# Fitting a minibinder to the strand edge of a peptidase domain

An exposed beta strand offers a binder backbone hydrogen bonds, but water can supply those too. A partner also has to suit the side chains around the strand, which here mixed oily patches with acidic and basic groups. The target was a peptidase S24/S26A/S26B/S26C domain-containing protein from the Terrabacteria group, and the binder had 71 residues.

Target sequence: MSNINEVVRLMYEAFDDNLDFSFPINGSSMQPFLYKDDIVRLRKCHMAYPGDIVFYKHGDNYILHRVVRVNKDGSYNIVGDHQTKCDLNVDSSMIIGVVVAYKKRNQKKYNPLKGIRYFIYHHLVRLKLVRFLNSKLF

Starting binder: MKKVSKKDLDKFAKKLKKKYPEFFVTIKIEDDKIIVSFSNDSDEFELSVKKTDQEKLEKIIEKFLKKLSKL

Here is the predicted structure of the unmutated complex.
Amino acid sequence: MSNINEVVRLMYEAFDDNLDFSFPINGSSMQPFLYKDDIVRLRKCHMAYPGDIVFYKHGDNYILHRVVRVNKDGSYNIVGDHQTKCDLNVDSSMIIGVVVAYKKRNQKKYNPLKGIRYFIYHHLVRLKLVRFLNSKLF
Amino acid sequence: MKKVSKKDLDKFAKKLKKKYPEFFVTIKIEDDKIIVSFSNDSDEFELSVKKTDQEKLEKIIEKFLKKLSKL
């Protein structure tokens, strides 16, 4: 199975059964936090918060990036950890799942992404880094 | 109904290998959940299943294998 649309259909089937769905990521946009072939565990997303890593549809693409802001209208500003340009005002209906755990390629056990302090820490760090990088590049 | 046990999982895994020889399915019990890994030559993914009975677990696994085999 190499078609991402088919993987997403299986993902929704799992979410309908209240199961979490894990898959290996492909790409470098979440470096240095996640690398190619690291495994992420996704859960059905009801609402995302700053610092969450979400799997979402943007145009014809499926993207795994970090929420850096929840806008007043409920939309999200999202950016990859290795990137400086945000996807602005991503509609909440485009969010497929939220990362709740991850496993590095050579690890046997998952690392959780939970706790309010963990989210606050990542939010503050990511917002500062994104704003700094944007000021240097634009 | 029936609790999930290693003996029943091993029996089910042998049944799956005969029915779907092109897929590698591993079933592990970790803490309070059951991890089901599916793979073939090109794809892999996992399901994390909260504790359930043997019958429900087998139905979930066969459901996903059937859909995967049609791809």
């Amino acid at each position: 199975m190499s078609n991402i649309n088919e993987v997403v259909r299986l993902m929704y089937e799992a979410f309908d059964d209240n199961l979490d769905f894990s898959f290996p990521i492909n790409g470098s946009s979440m470096q240095p936090f996640l690398y190619k072939d690291d495994i992420v565990r996704l859960r059905k997303c009801h609402m995302a918060y700053p610092g969450d890593i979400v799997f979402y549809k943007h145009g014809d693409n499926y993207i795994l990036h970090r929420v850096v802001r929840v806008n007043k209208d409920g939309s999200y500003n999202i950016v990859g950890d290795h990137q400086t340009k945000c996807d602005l005002n991503v509609d909440s209906s485009m969010i497929i799942g939220v990362v709740v755990a991850y496993k590095k390629r050579n690890q046997k056990k998952y690392n959780p992404l939970k706790g309010i302090r963990y989210f606050i820490y990542h939010h503050l760090v990511r917002l500062k880094l994104v704003r700094f990088l944007n000021s240097k590049l634009f | 109904m029936k609790k999930v046990s290693k003996k029943d999982l091993d029996k089910f895994a042998k049944k799956l290998k005969k029915k779907y020889p092109e897929f590698f399915v591993t079933i592990k019990i970790e803490d309070d959940k059951i991890i089901v890994s599916f793979s073939n030559d090109s794809d892999e993914f996992e399901l994390s299943v909260k504790k359930t009975d043997q019958e429900k677990l087998e139905k979930i696994i066969e459901k996903f294998l059937k859909k995967l085999s049609k791809l």

The structures and binding outcomes that follow are all computer predictions, not measurements.

In the starting model, the binder's third strand paired with the target's D20 and S22, while its second helix lay against the target's L10, E13, A14, D17 and L19. A script made each candidate from the best design so far, called the template.

1. The first substitution was F45I, in the binder's third strand, where phenylalanine rested against the target's L10 and F21. The variant kept about the same predicted affinity, and the template stayed. Isoleucine held F21 but lost L10, while new contacts appeared elsewhere, including binder I60 against target L19. A smaller hydrophobic group was apparently adequate here.

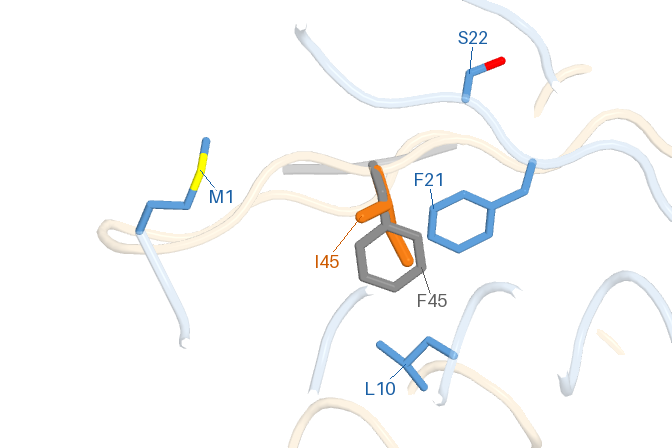
F45I near the target's M1, L10, F21 and S22, with the old side chain gray, the new one orange and target residues blue. These views use one predicted model apiece and draw its polar contacts as dashes; the text counts only contacts that most of the models share.

2. Next came S48G with L68A. The third-strand serine made a backbone hydrogen bond to target D20 and touched D20 and R41; the helix leucine only grazed target L10. Predicted affinity increased, and this candidate became the template. Glycine kept just the backbone bond, and alanine had no lasting target contact. Binder K33 traded its proximity to the positive target R41 for a salt bridge with D20, which may have helped, though neither substitution could be credited alone.

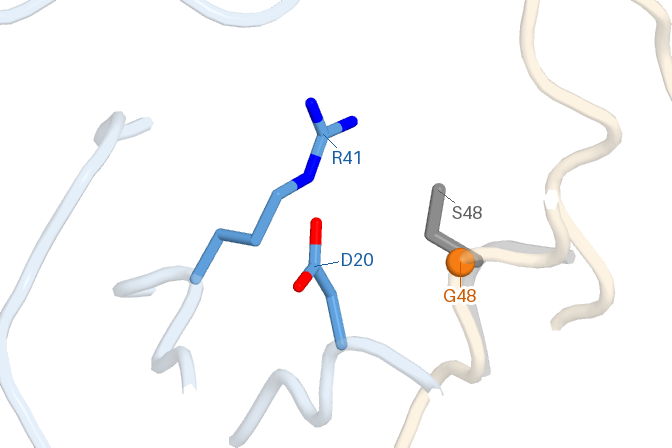
S48G beside the target's D20 and R41.

3. This candidate combined E46D and L71Y. Binder E46 paired its backbone with target S22, formed a salt bridge with K103 and hydrogen-bonded to Y110, while the terminal L71 touched target S2 and E6. The prediction showed a steep decline from the template. Aspartate kept those polar bonds, tyrosine lay against target E6 and R9, and binder F64 lost target L19. Weaker helix packing was a possible cause, but the pair left the responsibility unclear.

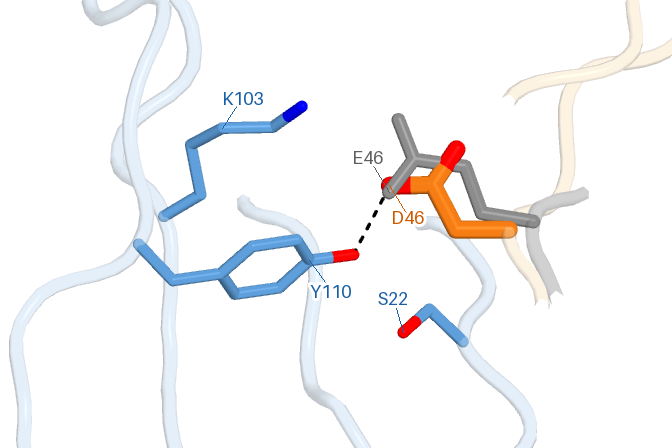
E46D with the target's S22, K103 and Y110.

4. E46L and L71T changed the same positions, replacing the acid that reached target K103 and Y110 and the leucine beside target S2 and E6. According to the prediction, the binder became far worse at holding the target. The model could not place it reliably, so there were no trustworthy contacts to explain the drop.

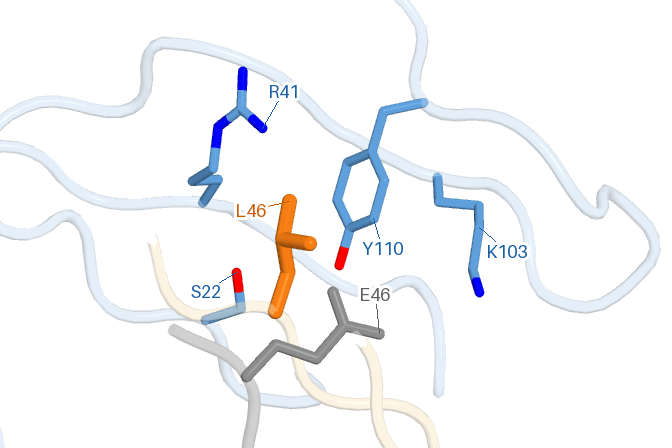
E46L among the target's S22, R41, K103 and Y110.

5. L71R altered only the binder's last residue, the neighbor of target S2 and E6. The complex was predicted to bind less tightly than the template. Arginine found no stable partner, despite the acidic E6, and binder F64 again lost target L19. Leucine may have helped seat the end of the helix, a role that tyrosine and threonine perhaps also filled poorly.

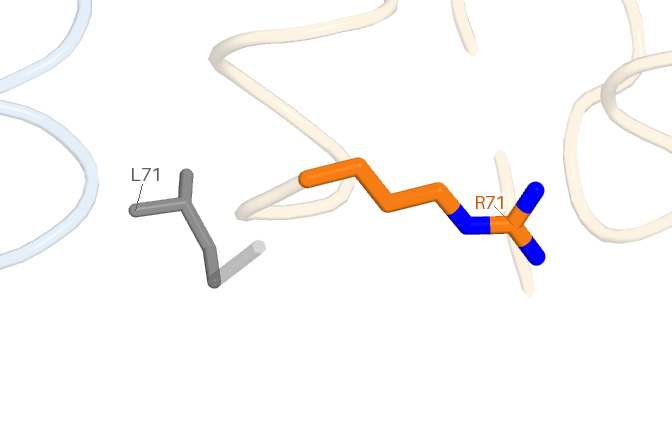
L71R, with the old binder laid onto the new pose and no target residue close enough to draw.

6. D43R reversed a charge in the binder's third strand, where aspartate hydrogen-bonded to target S2. The variant's expected affinity was essentially unchanged, and the template was retained. Arginine formed a salt bridge with target E6 instead. One polar interaction had replaced another, plausibly at similar value.

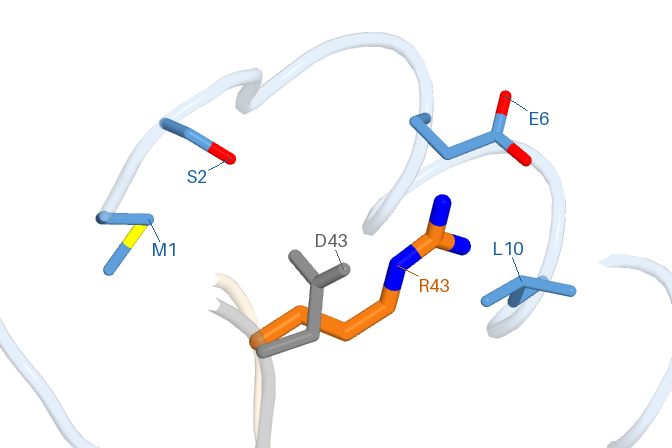
D43R near the target's M1, S2, E6 and L10.

7. E46V and G48Q changed both binder residues whose backbones paired with target S22 and D20, and removed the acid facing target K103. Computed affinity fell far below the template's. No dependable bound arrangement emerged, so the cause remained uncertain, and either substitution could have disturbed the pairing.

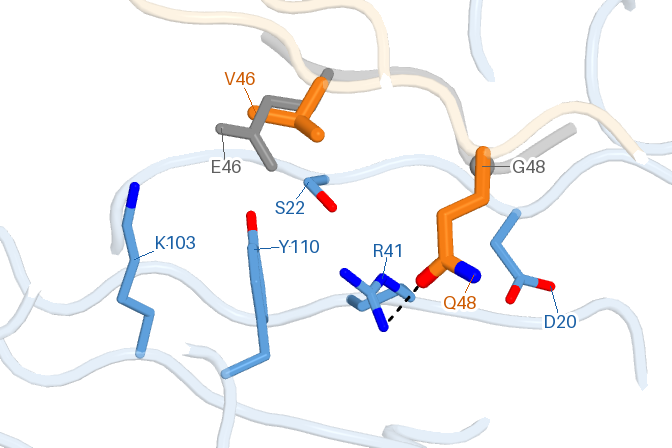
E46V and G48Q with the target's D20, S22, R41, K103 and Y110.

8. E44L replaced a third-strand glutamate that leaned on target P24. The prediction improved on the template, and the substitution was carried forward. Leucine touched the same proline, with no new partners. The likely benefit was a better chemical match: proline's hydrocarbon ring offers nothing to a carboxylate, whereas leucine can cover it without drawing a charge away from water.

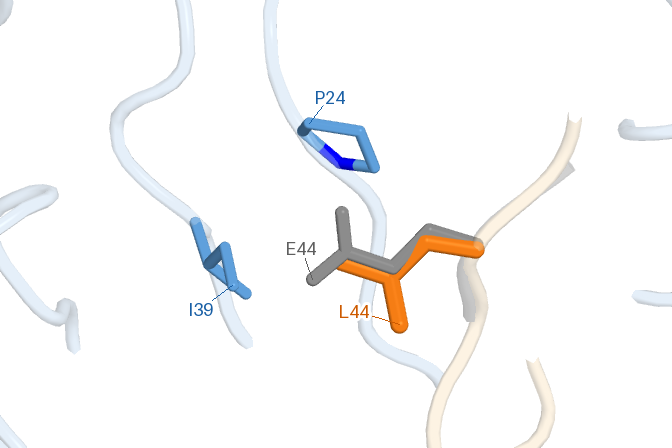
E44L beside the target's P24 and I39.

9. V49A trimmed a binder strand residue that sat against target L19. The model judged the binder worse at holding the target. Alanine scarcely reached L19, and added contacts from binder L47 and F64 to target F21 and L10, respectively, did not compensate. Alanine may have been too small to support the local packing, and it generally favors strands less than valine does.

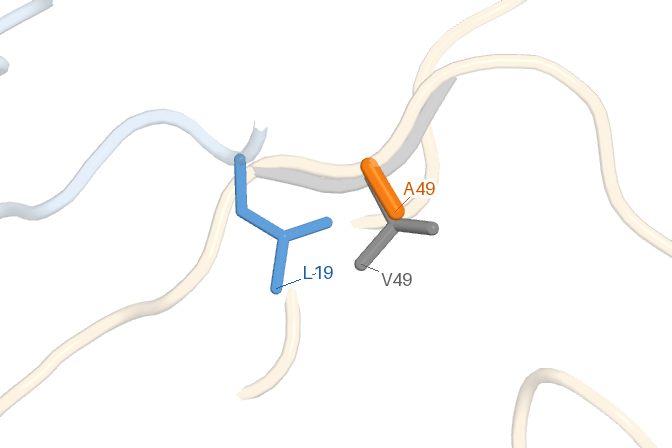
V49A next to the target's L19.

10. G48T put a side chain back where the binder's glycine made only a backbone bond to target D20. The complex was predicted to bind more tightly, making this the new template. Threonine kept that bond and both touched and hydrogen-bonded to target R41. Binder E30 and I35 gained contacts with target Y110, although binder K33 lost its salt bridge. Threonine probably suited the spot because its branched shape favors a strand and its hydroxyl can engage arginine.

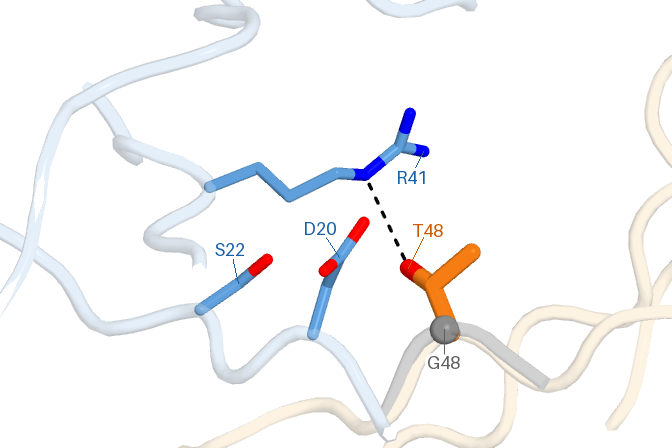
G48T with the target's D20, S22 and R41.

11. E46D returned alongside I60R. The binder's glutamate bonded to target S22, K103 and Y110, and its helix isoleucine lay on target L19. The variant lost predicted affinity. Aspartate gave up the K103 salt bridge, while arginine left L19 for the backbone of target D17 and N18. Trading hydrophobic cover for polar bonds may have been costly, but this candidate could not separate the two effects.

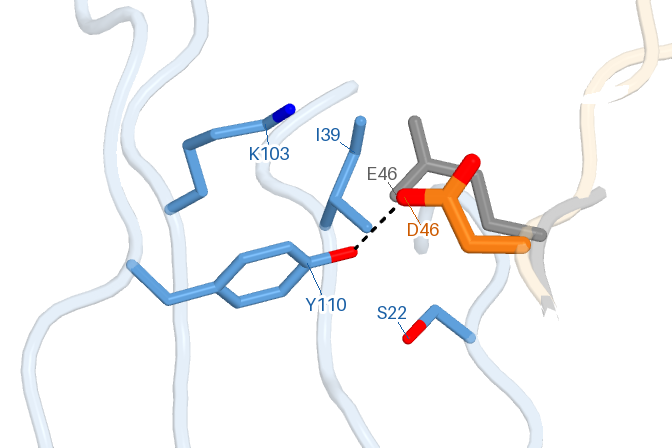
E46D near the target's S22, I39, K103 and Y110.

12. K63R exchanged one positive residue for another in the binder's helix, where lysine bridged to target E13 and D17. Predicted affinity roughly matched that of the template, which stayed. Arginine made the same salt bridges, suggesting that this acidic patch accepted either form of positive charge.

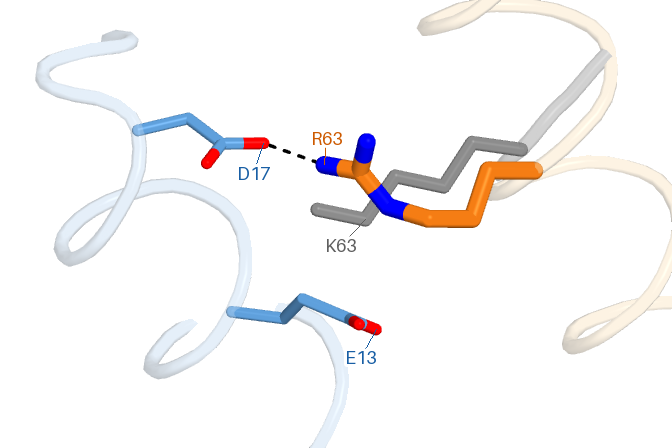
K63R facing the target's E13 and D17.

13. V49M was paired with K67A. The binder's valine contacted target L19, and its helix lysine lay along target L10 and E13, forming a salt bridge with the latter. The prediction showed no real departure from the template, so neither was kept. Methionine only brushed L19, and alanine only brushed L10. The salt bridge looked dispensable in this combination. Since alanine at 49 had also lost most contact with L19, methionine's bulk may have supported the binder's own packing where alanine could not.

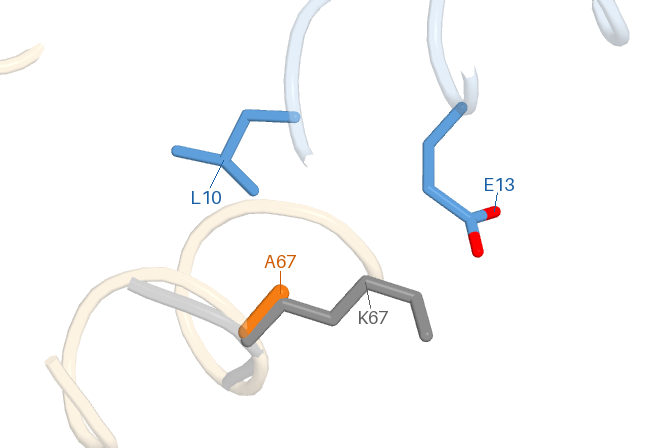
K67A beside the target's L10 and E13.

14. L47M and T48W changed neighbors in the binder's pairing strand, where leucine touched target L19 and threonine engaged target D20 and R41. By the model's estimate, the binder's hold became far weaker, and its position on the target was uncertain. Tryptophan could have crowded a site that had accepted small residues, but a contribution from methionine could not be excluded.

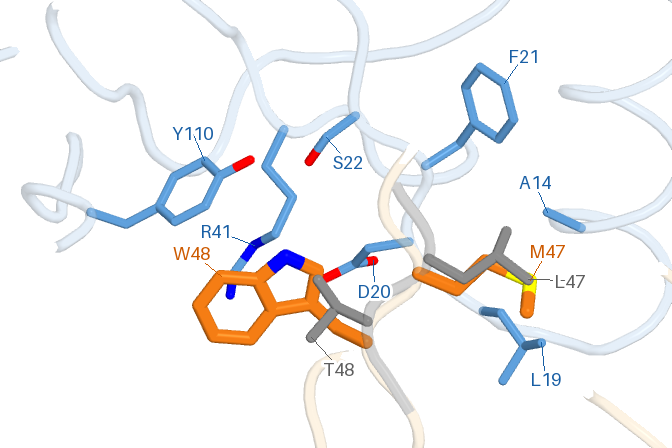
T48W and L47M with the target's A14, L19, D20, F21, S22, R41 and Y110.

15. F45Y added a hydroxyl to the binder ring that rested on target L10 and F21. The complex was expected to bind less tightly than the template. Tyrosine kept both contacts, reached target V7 and hydrogen-bonded to S2, but binder K63 lost its salt bridge to target E13 and binder K67 lost target L10. With isoleucine tolerated earlier, the likeliest reading was that the extra polar tip fitted poorly and unsettled nearby contacts.

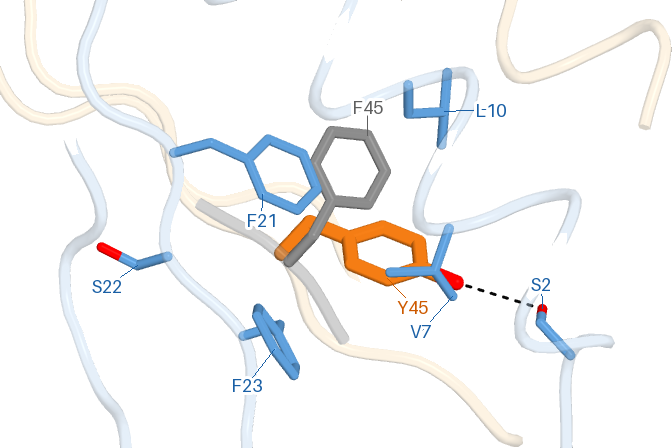
F45Y among the target's S2, V7, L10, F21, S22 and F23.

16. I35D came with E46M. The isoleucine, in the binder's second strand, touched target Y110, and the glutamate bonded to target S22, K103 and Y110. The variant held its predicted affinity without displacing the template. Aspartate formed a salt bridge with target R41, while methionine kept the S22 backbone bond and lay against target I39. An acid at 46 was therefore not essential here, though the new salt bridge may have offset its loss.

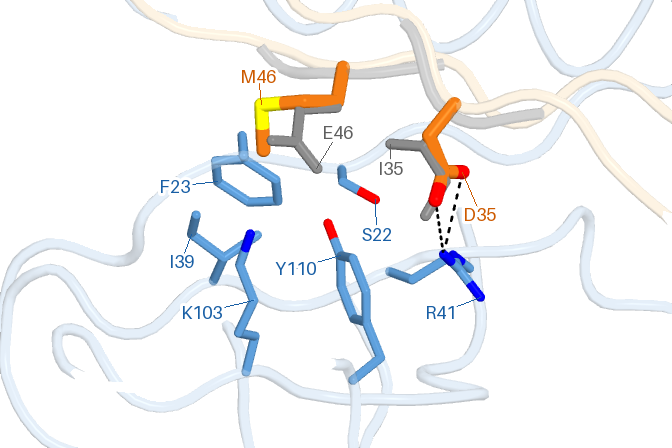
E46M and I35D with the target's S22, F23, I39, R41, K103 and Y110.

17. V49I and F64V changed two binder residues that met target L19, with the helix phenylalanine also covering target E13 and A14. Modelled affinity dropped sharply. Isoleucine still contacted L19, but valine at 64 lost all of the ring's partners and barely reached target L10. Removing the ring was the more plausible cause, especially as valine also suits helices poorly, but it was not tested alone.

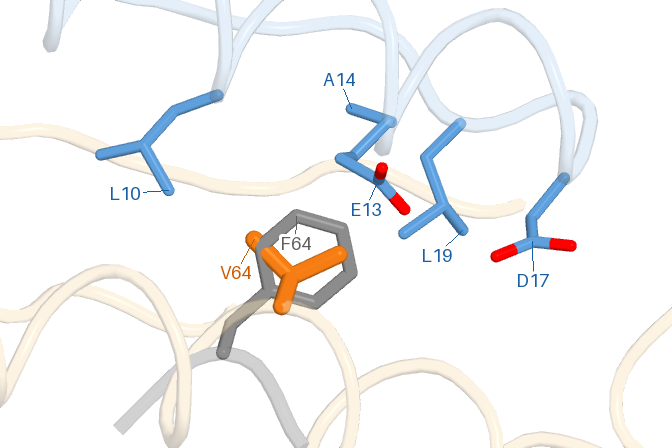
F64V near the target's L10, E13, A14, D17 and L19.

18. E46D was made on its own, shortening the binder acid that bonded to target S22, K103 and Y110. The prediction was about level with the template, which remained in place. Aspartate kept the S22 and Y110 hydrogen bonds but lost the K103 salt bridge. That tolerance pointed to I60R as the main liability in candidate 11 and, less directly because the template differed, to L71Y in candidate 3.

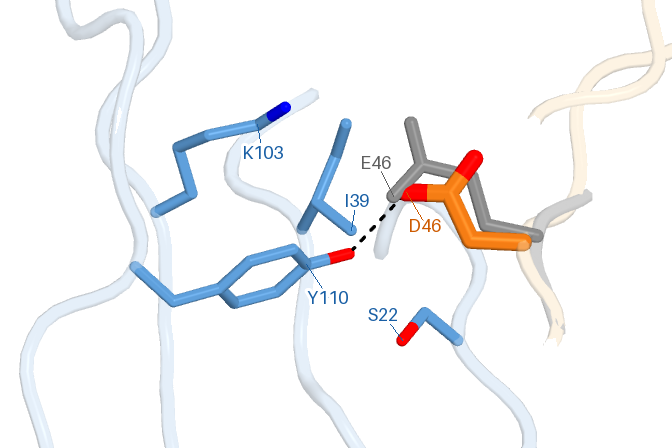
E46D beside the target's S22, I39, K103 and Y110.

The best design was candidate 10, which differed from the start by E44L, S48T and L68A. It was predicted to bind far better than the starting binder, and its modelled interface was confident.

Final binder: MKKVSKKDLDKFAKKLKKKYPEFFVTIKIEDDKIIVSFSNDSDLFELTVKKTDQEKLEKIIEKFLKKASKL

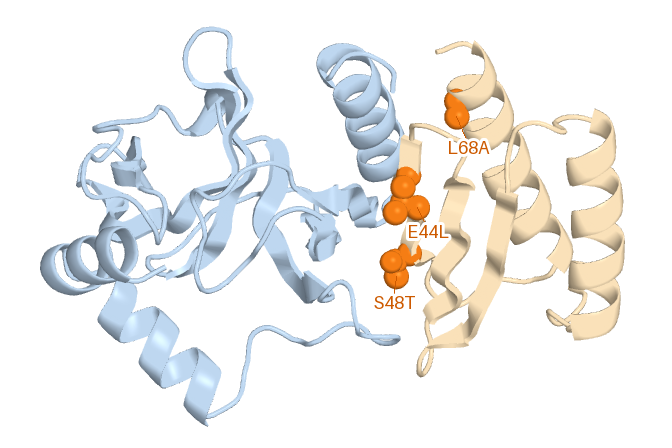
The whole final complex, with the target pale blue, the binder pale orange and side chains that differ from the start shown as orange spheres.

For this target, the predictions favored a binder strand paired through positions 46 and 48 with the target's S22 and D20. Along it, they preferred leucine at 44 against target P24, phenylalanine or isoleucine at 45 against target F21, and threonine at 48 to engage target R41. Binder position 46 accepted either acid, or methionine together with I35D, so its salt bridge to target K103 appeared optional.

The predictions also favored hydrophobic cover for target L19, supplied by binder L47, V49, I60 and F64, with leucine retained at 71. Either lysine or arginine at binder position 63 suited the target's E13 and D17.

The clearest substitutions to avoid were tyrosine at 45, alanine at 49 and arginine at 71. Evidence from paired substitutions also argued, less firmly, against arginine at 60, valine at 64, tyrosine or threonine at 71, leucine or valine at 46, and glutamine or tryptophan at 48.